# Tuning an antibody against a nucleotidyl transferase domain protein

The target is a polymerase nucleotidyl transferase domain-containing protein.

Target sequence: MTSTSPRTEQVLSTLRLHRGDWQKRFHVVDIGIFGSVARGDARPDSDVDVWVRLEPLTPYALVHLKQELETLLSTAVDLVRLRERMNPSLKQRILDEGLRP

Starting antibody Fv, with its heavy chain (HC) and light chain (LC) each numbered sequentially: VH: QVQLVQSGAEVKKPGASVKVSCKASGYTFTKHNIEWVRQAPRQGLEWMGEIDGGDGTTRLNQKFKDRVTMTRDTSTSTVYMELSSLRSEDTAVYYCARLGNIIGIDYWGQGTLVTVSS VL: DIVMTQTPLSLSVTPGQPASISCRSSQSLLGSGGYDELYWYLHKPGQPPQLLIYEVLSRFSGVPDRFSGSGSGTDFTLKISRVEAEDVGVYYCMQDLQLPLTFGGGTKVEIK

Predicted starting complex, target first:
């Protein structure tokens, strides 16, 4: 029996709260987590793996989004842009483990 | 801090094989492809293929598929490209390069000169 | 295969003056995600190639703002607003829409 861990739900809640703002400022059309935080087995100080889709992509959007995520979550963020041409095994992990807010 | 360090220059005779190594550091090796690109003298850049650092699967340019083998060793974060049945037109600088998780190819190795001559 | 055609083959530029490099693809580079998959690289003498611009418009980390990209579909341009001595090298466009990845033929930029 697995439920969403406190850390997982804390991260998802933060994404949910800011998702609308990011859509307007950075054109985020989809966002979520994967990796240990999504699986519910992360340590409290673990990096957070975040996947994102932007439409359209604008200059510096990804840099600014990463910085803002790290500030809001108070930890390092490994930001991955979900796209057609990317590392296939990483893409599959996102599809298998990904959680949306 | 991403760094790709390649093995040294090689001189080979026609018909031989060459194996070039590419050691990665500064990132999570298993989350990225390594791409191989070569440049013959006075020529442009030519993509040879790629290997998934995570599961070792490859996608090869059809031009080379019968002569190129790519492997990786996750314990040393190293990729190998072997080109067999060498000919003079294979004389080139061979580069490894990383496929980024946010963007396309972002960081390149220093290059390995392979010279094929009798 | 997508053919990438760069012009000019070379540029000789007075320091501080602008430079413009054209890249044309044999088919649209627009990906399913809504991005043109066009990249610009600089290959300086004695150094590995370095990424300048990704997906037409976006400067890679550490790239000065005098570099800018534009275009869509099949026609793309790299501009250097004020060429400096450190900008010398061969510039390449590259498409990452489909395999095999293909590069333009290169544009050599040098200082007069």
């Amino acid at each position: 029996m697995t439920s969403t861990s406190p850390r997982t739900e804390q991260v998802l809640s933060t994404l949910r709260l800011h998702r609308g703002d990011w859509q307007k400022r950075f054109h985020v059309v989809d966002i979520g987590i994967f990796g240990s935080v999504a699986r519910g087995d992360a340590r409290p100080d673990s990096d957070v793996d975040v996947w994102v889709r932007l439409e359209p992509l604008t200059p510096y959007a990804l840099v600014h989004l990463k910085q803002e995520l790290e500030t809001l979550l108070s930890t390092a963020v490994d930001l991955v842009r979900l796209r057609e041409r990317m590392n296939p095994s990483l893409k599959q992990r996102i599809l298998d483990e990904g959680l949306r807010p | 801090q991403v760094q790709l360090v390649q093995s040294g220059a090689e001189v080979k005779k026609p018909g031989a094989s060459v194996k070039v190594s590419c050691k990665a550091s500064g990132y999570t090796f298993t989350k990225h492809n390594i791409e191989w690109v070569r440049q013959a003298p006075r020529q442009g850049l030519e993509w040879m293929g790629e290997i998934d650092g995570g599961d070792g699967t490859t996608r090869l340019n059809q031009k080379f598929k019968d002569r190129v083998t790519m492997t990786r060793d996750t314990s040393t974060s190293t990729v190998y490209m072997e080109l067999s049945s060498l000919r003079s037109e294979d004389t080139a600088v061979y580069y490894c390069a990383r496929l980024g998780n946010i963007i396309g190819i972002d960081y390149w190795g220093q290059g390995t000169l392979v010279t094929v001559s009798s | 295969d997508i053919v990438m055609t760069q012009t000019p083959l070379s540029l000789s530029v007075t320091p501080g003056q602008p430079a413009s490099i054209s890249c044309r693809s044999s088919q649209s580079l627009l990906g399913s995600g809504g991005y043109d998959e066009l990249y610009w690289y600089l290959h300086k003498p004695g150094q590995p190639p370095q990424l300048l611009i990704y997906e037409v418009l976006s400067r890679f980390s550490g790239v000065p703002d005098r570099f800018s990209g534009s275009g869509s579909g099949t026609d793309f341009t790299l501009k250097i607003s004020r060429v400096e001595a450190e900008d010398v090298g061969v510039y390449y466009c590259m498409q990452d829409l489909q395999l095999p990845l293909t590069f333009g033929g290169g544009t050599k930029v040098e200082i007069k």

Every structure and binding outcome here is a computed prediction, untested by experiment.

## 1. HC N33→H

HC N33→H seems to diminish predicted affinity sharply. In the starting design, our first incumbent, this CDR-H1 asparagine rests against target N87 and hydrogen-bonds to it. With histidine, the complex cannot be modelled reliably, perhaps because the ring is too bulky for such a close polar pairing.

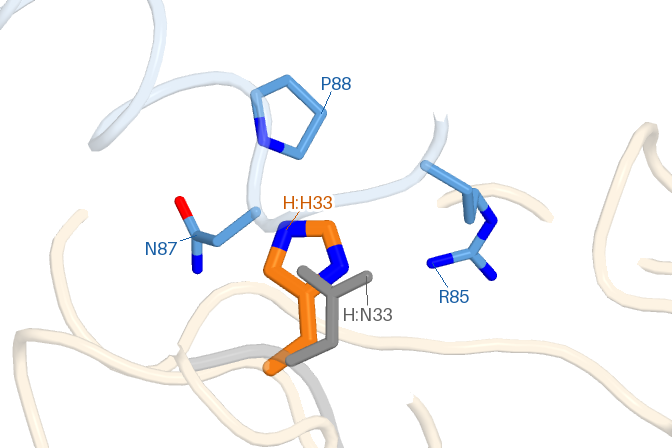
HC N33→H beside target R85, N87 and P88, with the old side chain gray, the new one orange and target residues blue. In every panel, a dashed line is a polar contact in that particular model; the text goes by what most predictions agree on, which may be fewer bonds.

## 2. HC N33→D

One would expect HC N33→D to bind more weakly than the incumbent. Aspartate has nearly the shape of asparagine and keeps both the hydrogen bond and the packing with target N87. Elsewhere, HC R59 gains contact with target P88, while LC Y35 loses its hydrogen bond to the backbone of target E55. Taken with the histidine result, this suggests that the position suits a side chain both compact and neutral.

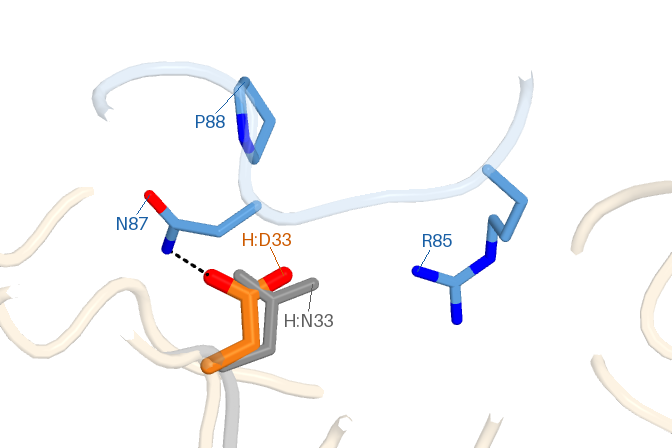
HC N33→D with target R85, N87 and P88.

## 3. HC G104→S

In silico, the affinity of HC G104→S improves over the incumbent. The contacts do not explain why: either residue at this CDR-H3 position only grazes target R83, and LC S32 loses its hydrogen bond to target E84. Serine is less flexible than glycine and may steady the loop. The change is carried forward.

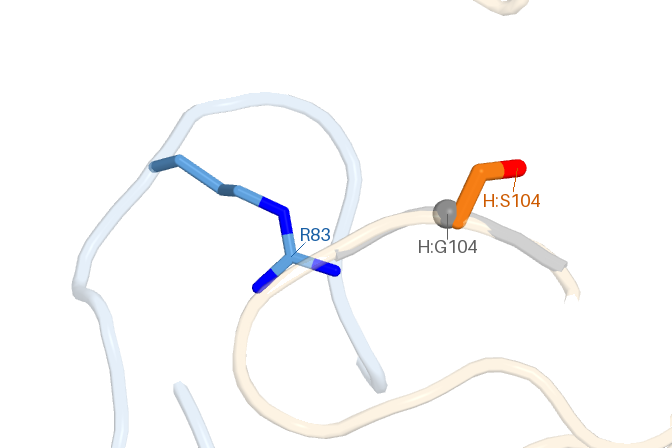
HC G104→S near target R83.

## 4. HC L99→D

HC L99→D is predicted to underperform the incumbent by a wide margin. The CDR-H3 leucine lies against target R85 and M86, whereas the mutant has no dependable placement on the target. An acid near an arginine may look attractive, but HC E35, HC E50 and LC D96 already pair with target R85. Aspartate probably crowds those charges while removing useful nonpolar surface.

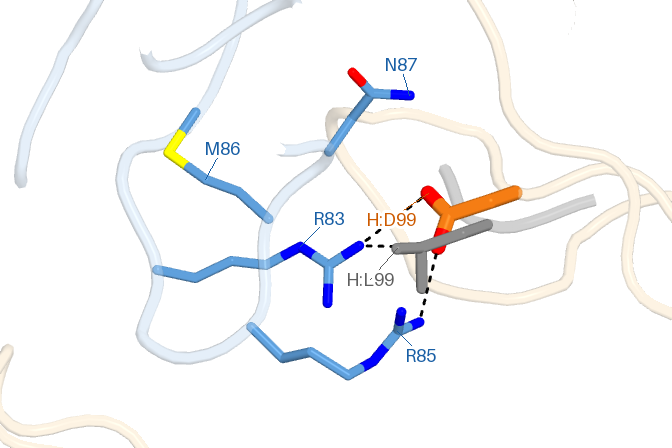
HC L99→D with target R83, R85, M86 and N87.

## 5. HC H32→Q

Predicted binding is severely impaired with HC H32→Q. This CDR-H1 histidine makes only glancing contact with target N87, yet replacing it leaves the bound arrangement uncertain. So little contact cannot account for the loss. The ring may instead support the loop that presents its neighbours, HC K31 and N33, to the target.

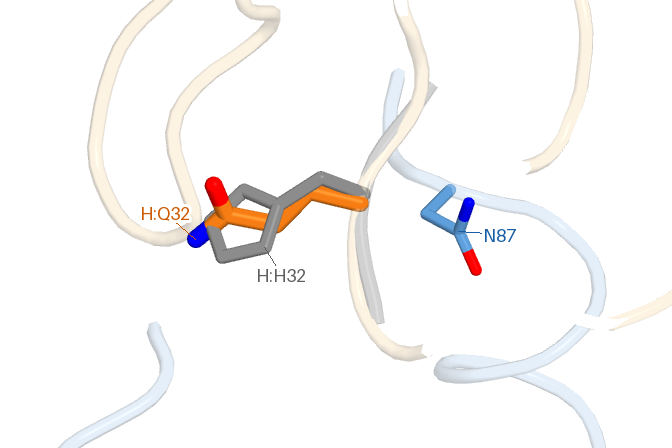
HC H32→Q near target N87.

## 6. HC I102→L

HC I102→L seems to enhance modelled affinity. Isoleucine at this CDR-H3 position touches target L62, and its backbone hydrogen-bonds to target R81. Leucine keeps both and also reaches target L79 and V80, although HC L99 loses its packing against target R85. Moving the side chain's branch one carbon outward apparently fits this hydrophobic patch better. The new incumbent carries HC L102 alongside HC S104.

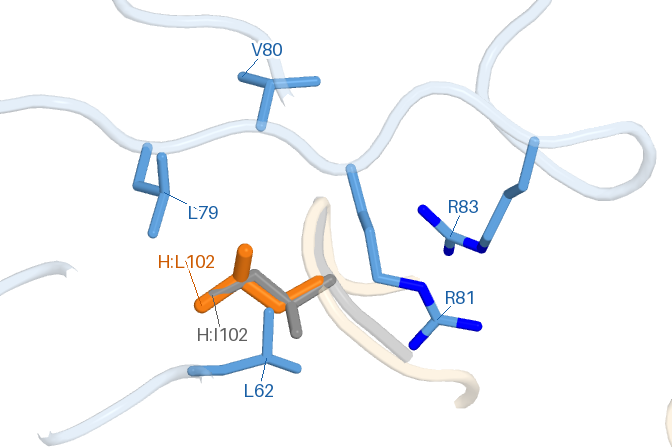
HC I102→L among target L62, L79, V80, R81 and R83.

## 7. HC G100→E

One would expect HC G100→E to bind far more weakly than the incumbent. The backbone of this CDR-H3 glycine hydrogen-bonds to target R83, and the mutant yields no trustworthy complex. Glycine fits tight spaces and allows unusual backbone angles, either of which could matter more here than offering a negative charge to the target's arginines.

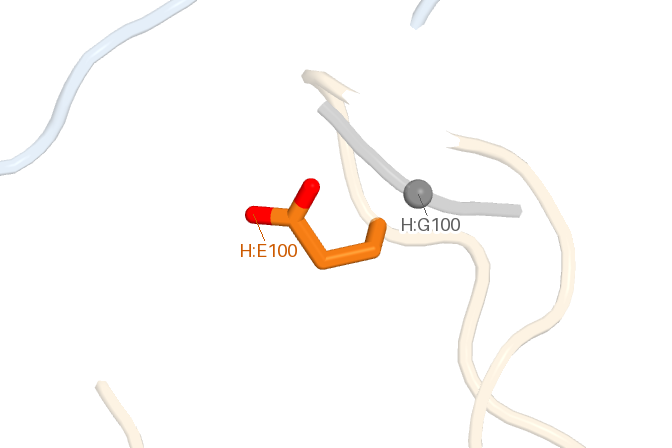
HC G100→E, with no target residue close enough to be drawn.

## 8. HC D55→T

In silico, the affinity of HC D55→T declines relative to the incumbent. The CDR-H2 aspartate sits against target S89, which threonine only brushes. HC N101 gains contact with target L90, evidently without making up the difference. Target S89 lies near the start of a helix, where negative charge is often favorable, so charge as well as fit may be involved.

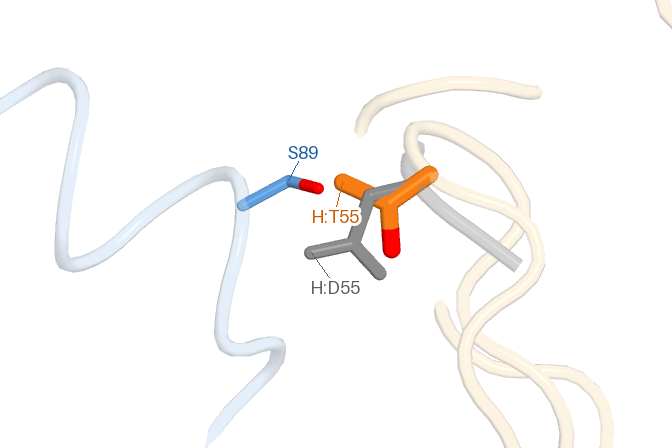
HC D55→T beside target S89.

## 9. LC S58→N

LC S58→N is predicted to perform much like the incumbent. Serine in CDR-L2 skims target T58, P59 and Y60, while asparagine settles against target L57. The added packing appears to be worth little, and the change is not kept.

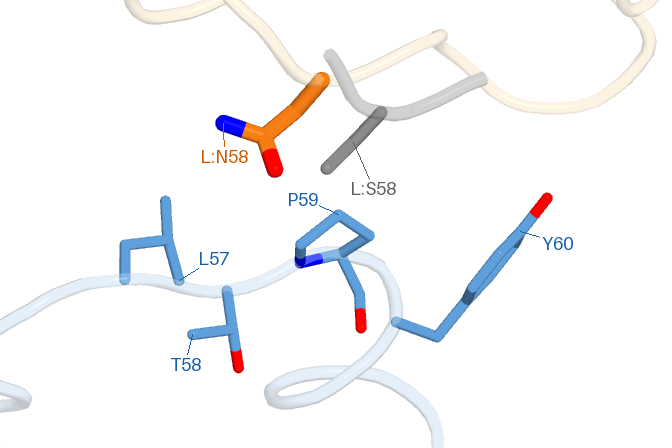
LC S58→N with target L57, T58, P59 and Y60.

## 10. LC D96→R

Computed binding is greatly impaired with LC D96→R. The CDR-L3 aspartate lies against target R85 and forms a salt bridge with it. After the charge reversal, no convincing bound structure emerges. The likely cause is that a long, positive side chain now occupies the acidic site that receives the target's arginine.

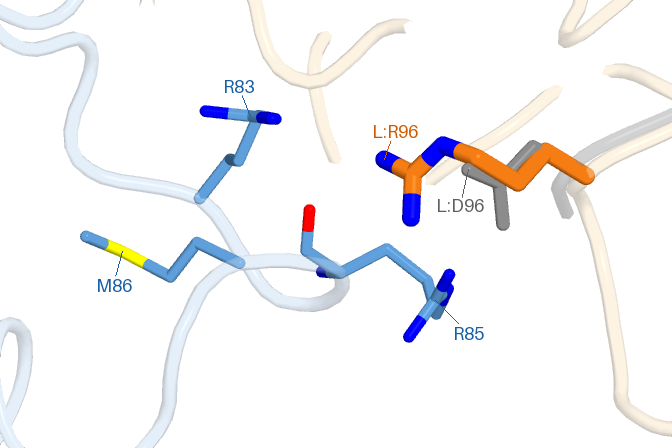
LC D96→R laid onto the earlier design's pose, with target R83, R85 and M86.

## 11. HC L102→M

HC L102→M seems to leave predicted affinity intact. Methionine retains the packing against target L62 and L79 and the backbone hydrogen bond to target R81, but gives up target V80. Leucine and methionine both reach target L79 where isoleucine does not, which hints that this contact matters more. The incumbent keeps leucine.

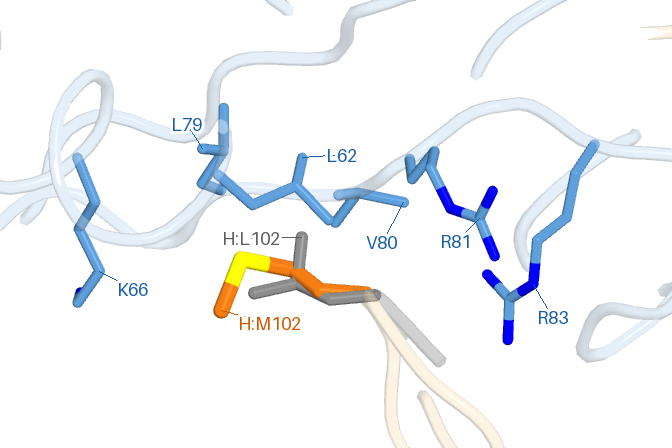
HC L102→M among target L62, K66, L79, V80, R81 and R83.

## 12. LC G33→S

One would expect LC G33→S to bind about as tightly as the incumbent. This CDR-L1 glycine sits at the fringe of target L54, E55 and P56. Serine makes firmer contact with target E55, and HC L99 regains its packing against target R85. A small side chain appears to fit without a clear benefit, so glycine stays.

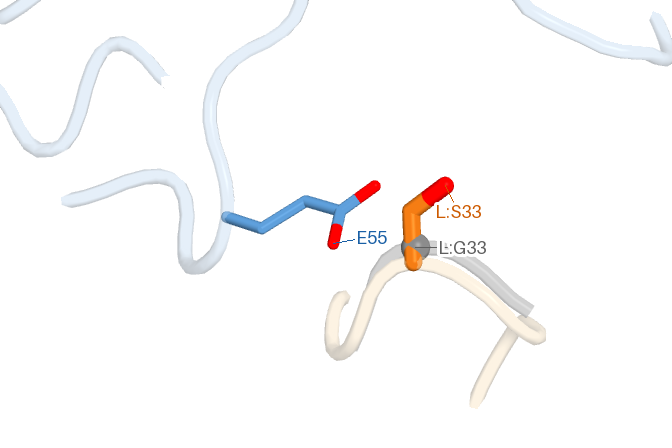
LC G33→S beside target E55.

## 13. LC G33→Y

In silico, the affinity of LC G33→Y falls far below the incumbent's. Tyrosine meets a different surface, lying against target L82, R83, E84 and K91 while its backbone hydrogen-bonds to target R53. LC S32 also gains hydrogen bonding to target E84.

Meanwhile, HC K31 loses contact with target L90, and HC D52 loses both its packing against target P88 and its hydrogen bond to the backbone of target S89. Since serine is tolerated, the ring's bulk probably shifts the binder, making new contacts at the cost of more valuable ones.

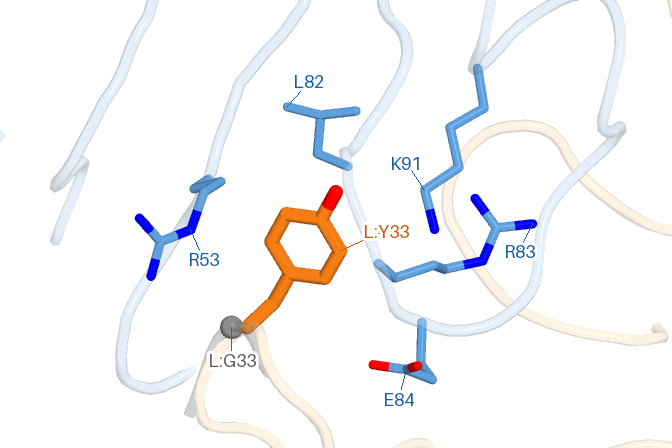
LC G33→Y with the old binder laid onto the new pose, showing target R53, L82, R83, E84 and K91.

## 14. LC G34→E

LC G34→E is predicted to perform on a level with the incumbent. Glycine and glutamate alike scarcely reach target P56, so this CDR-L1 position seems peripheral enough to accept a charge. The change is not carried forward.

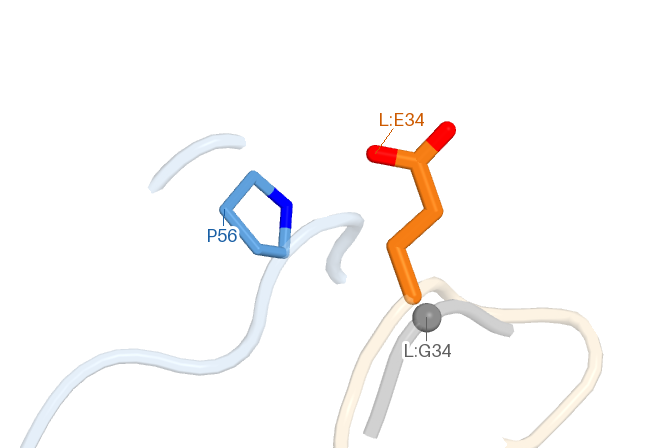
LC G34→E near target P56.

## 15. LC Y35→N

Modelled binding is improved with LC Y35→N. In the incumbent, this CDR-L1 tyrosine leans on target L57 and R81. Asparagine packs against target P56 and L57 and hydrogen-bonds to the latter's backbone, while LC E55 gains a salt bridge to target R83. The smaller amide may suit the exposed backbone of this target loop and leave room for nearby charges to pair. This mutant becomes the incumbent.

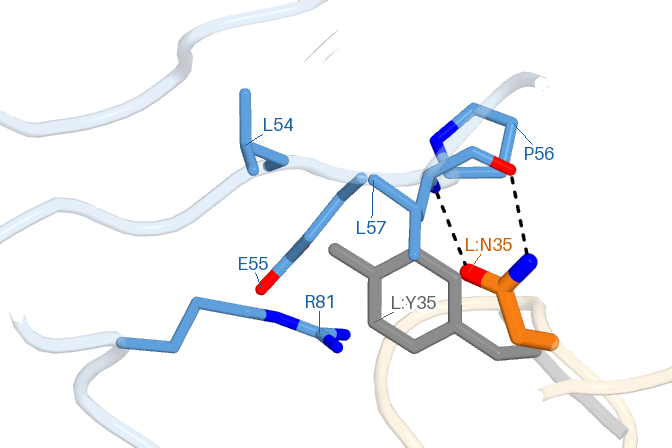
LC Y35→N with target L54, E55, P56, L57 and R81.

## 16. LC Y54→D

LC Y54→D seems to leave computed affinity about where it is. The framework tyrosine covers target L57 and L62, whereas aspartate makes only faint contact with target L57. LC E55 loses its salt bridge to target R83, and the backbone of HC G100 picks up a hydrogen bond to that arginine. This may offset some of the loss, though the contacts do not fully explain the tie. Tyrosine stays.

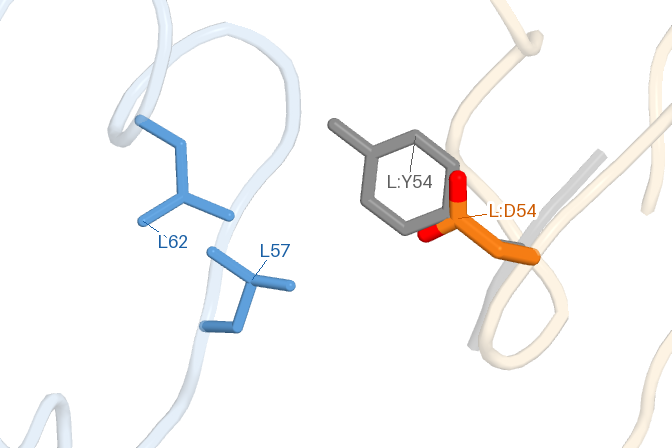
LC Y54→D with target L57 and L62.

## The resulting design

The best design overall is mutant 15, which combines HC I102→L + HC G104→S + LC Y35→N. It is predicted to bind far better than the start, and its interface is modelled with confidence.

Final sequence: VH: QVQLVQSGAEVKKPGASVKVSCKASGYTFTKHNIEWVRQAPRQGLEWMGEIDGGDGTTRLNQKFKDRVTMTRDTSTSTVYMELSSLRSEDTAVYYCARLGNLISIDYWGQGTLVTVSS VL: DIVMTQTPLSLSVTPGQPASISCRSSQSLLGSGGNDELYWYLHKPGQPPQLLIYEVLSRFSGVPDRFSGSGSGTDFTLKISRVEAEDVGVYYCMQDLQLPLTFGGGTKVEIK

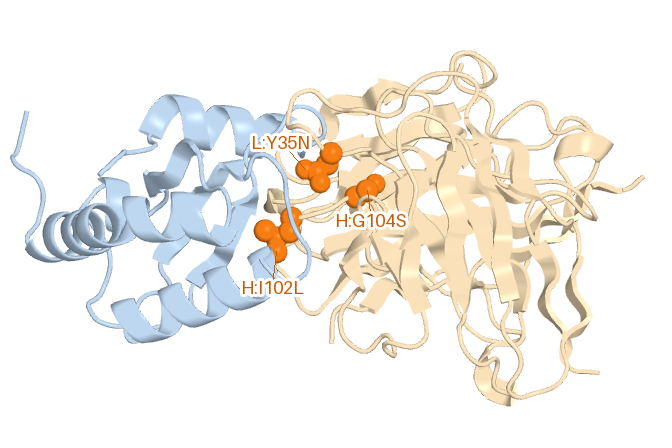
The whole final complex, with the target pale blue, the binder pale orange and the side chains that differ from the start as orange spheres.

## What this target wants from a binder

The predictions favor acidic partners for the target's arginines. HC E35, HC E50 and LC D96 surround target R85, while LC E55 pairs with target R81 and R83. HC K31 supplies the opposite charge for target D49 and D78. Of these binder positions, only LC D96 is probed by a mutant; the case for the others rests on modelled contacts.

Around target N87 and S89, the predictions favor compact polar side chains: asparagine at HC 33 and aspartates at HC 52 and 55, with histidine retained at HC 32. CDR-H3 holds target R81 and R83 through its backbone and fares best with leucine at HC 99, glycine at HC 100 and serine at HC 104. Leucine or methionine at HC 102 reaches the hydrophobic patch at target L62 and L79. At LC 35, asparagine, which bonds to the backbone of target L57, is preferred over tyrosine.

LC 34, 54 and 58 each tolerate the change tried there. What the predictions disfavor is a positive charge at LC 96, an acid at HC 33, 99 or 100, glutamine at HC 32, threonine at HC 55, and a bulky ring at HC 33 or LC 33.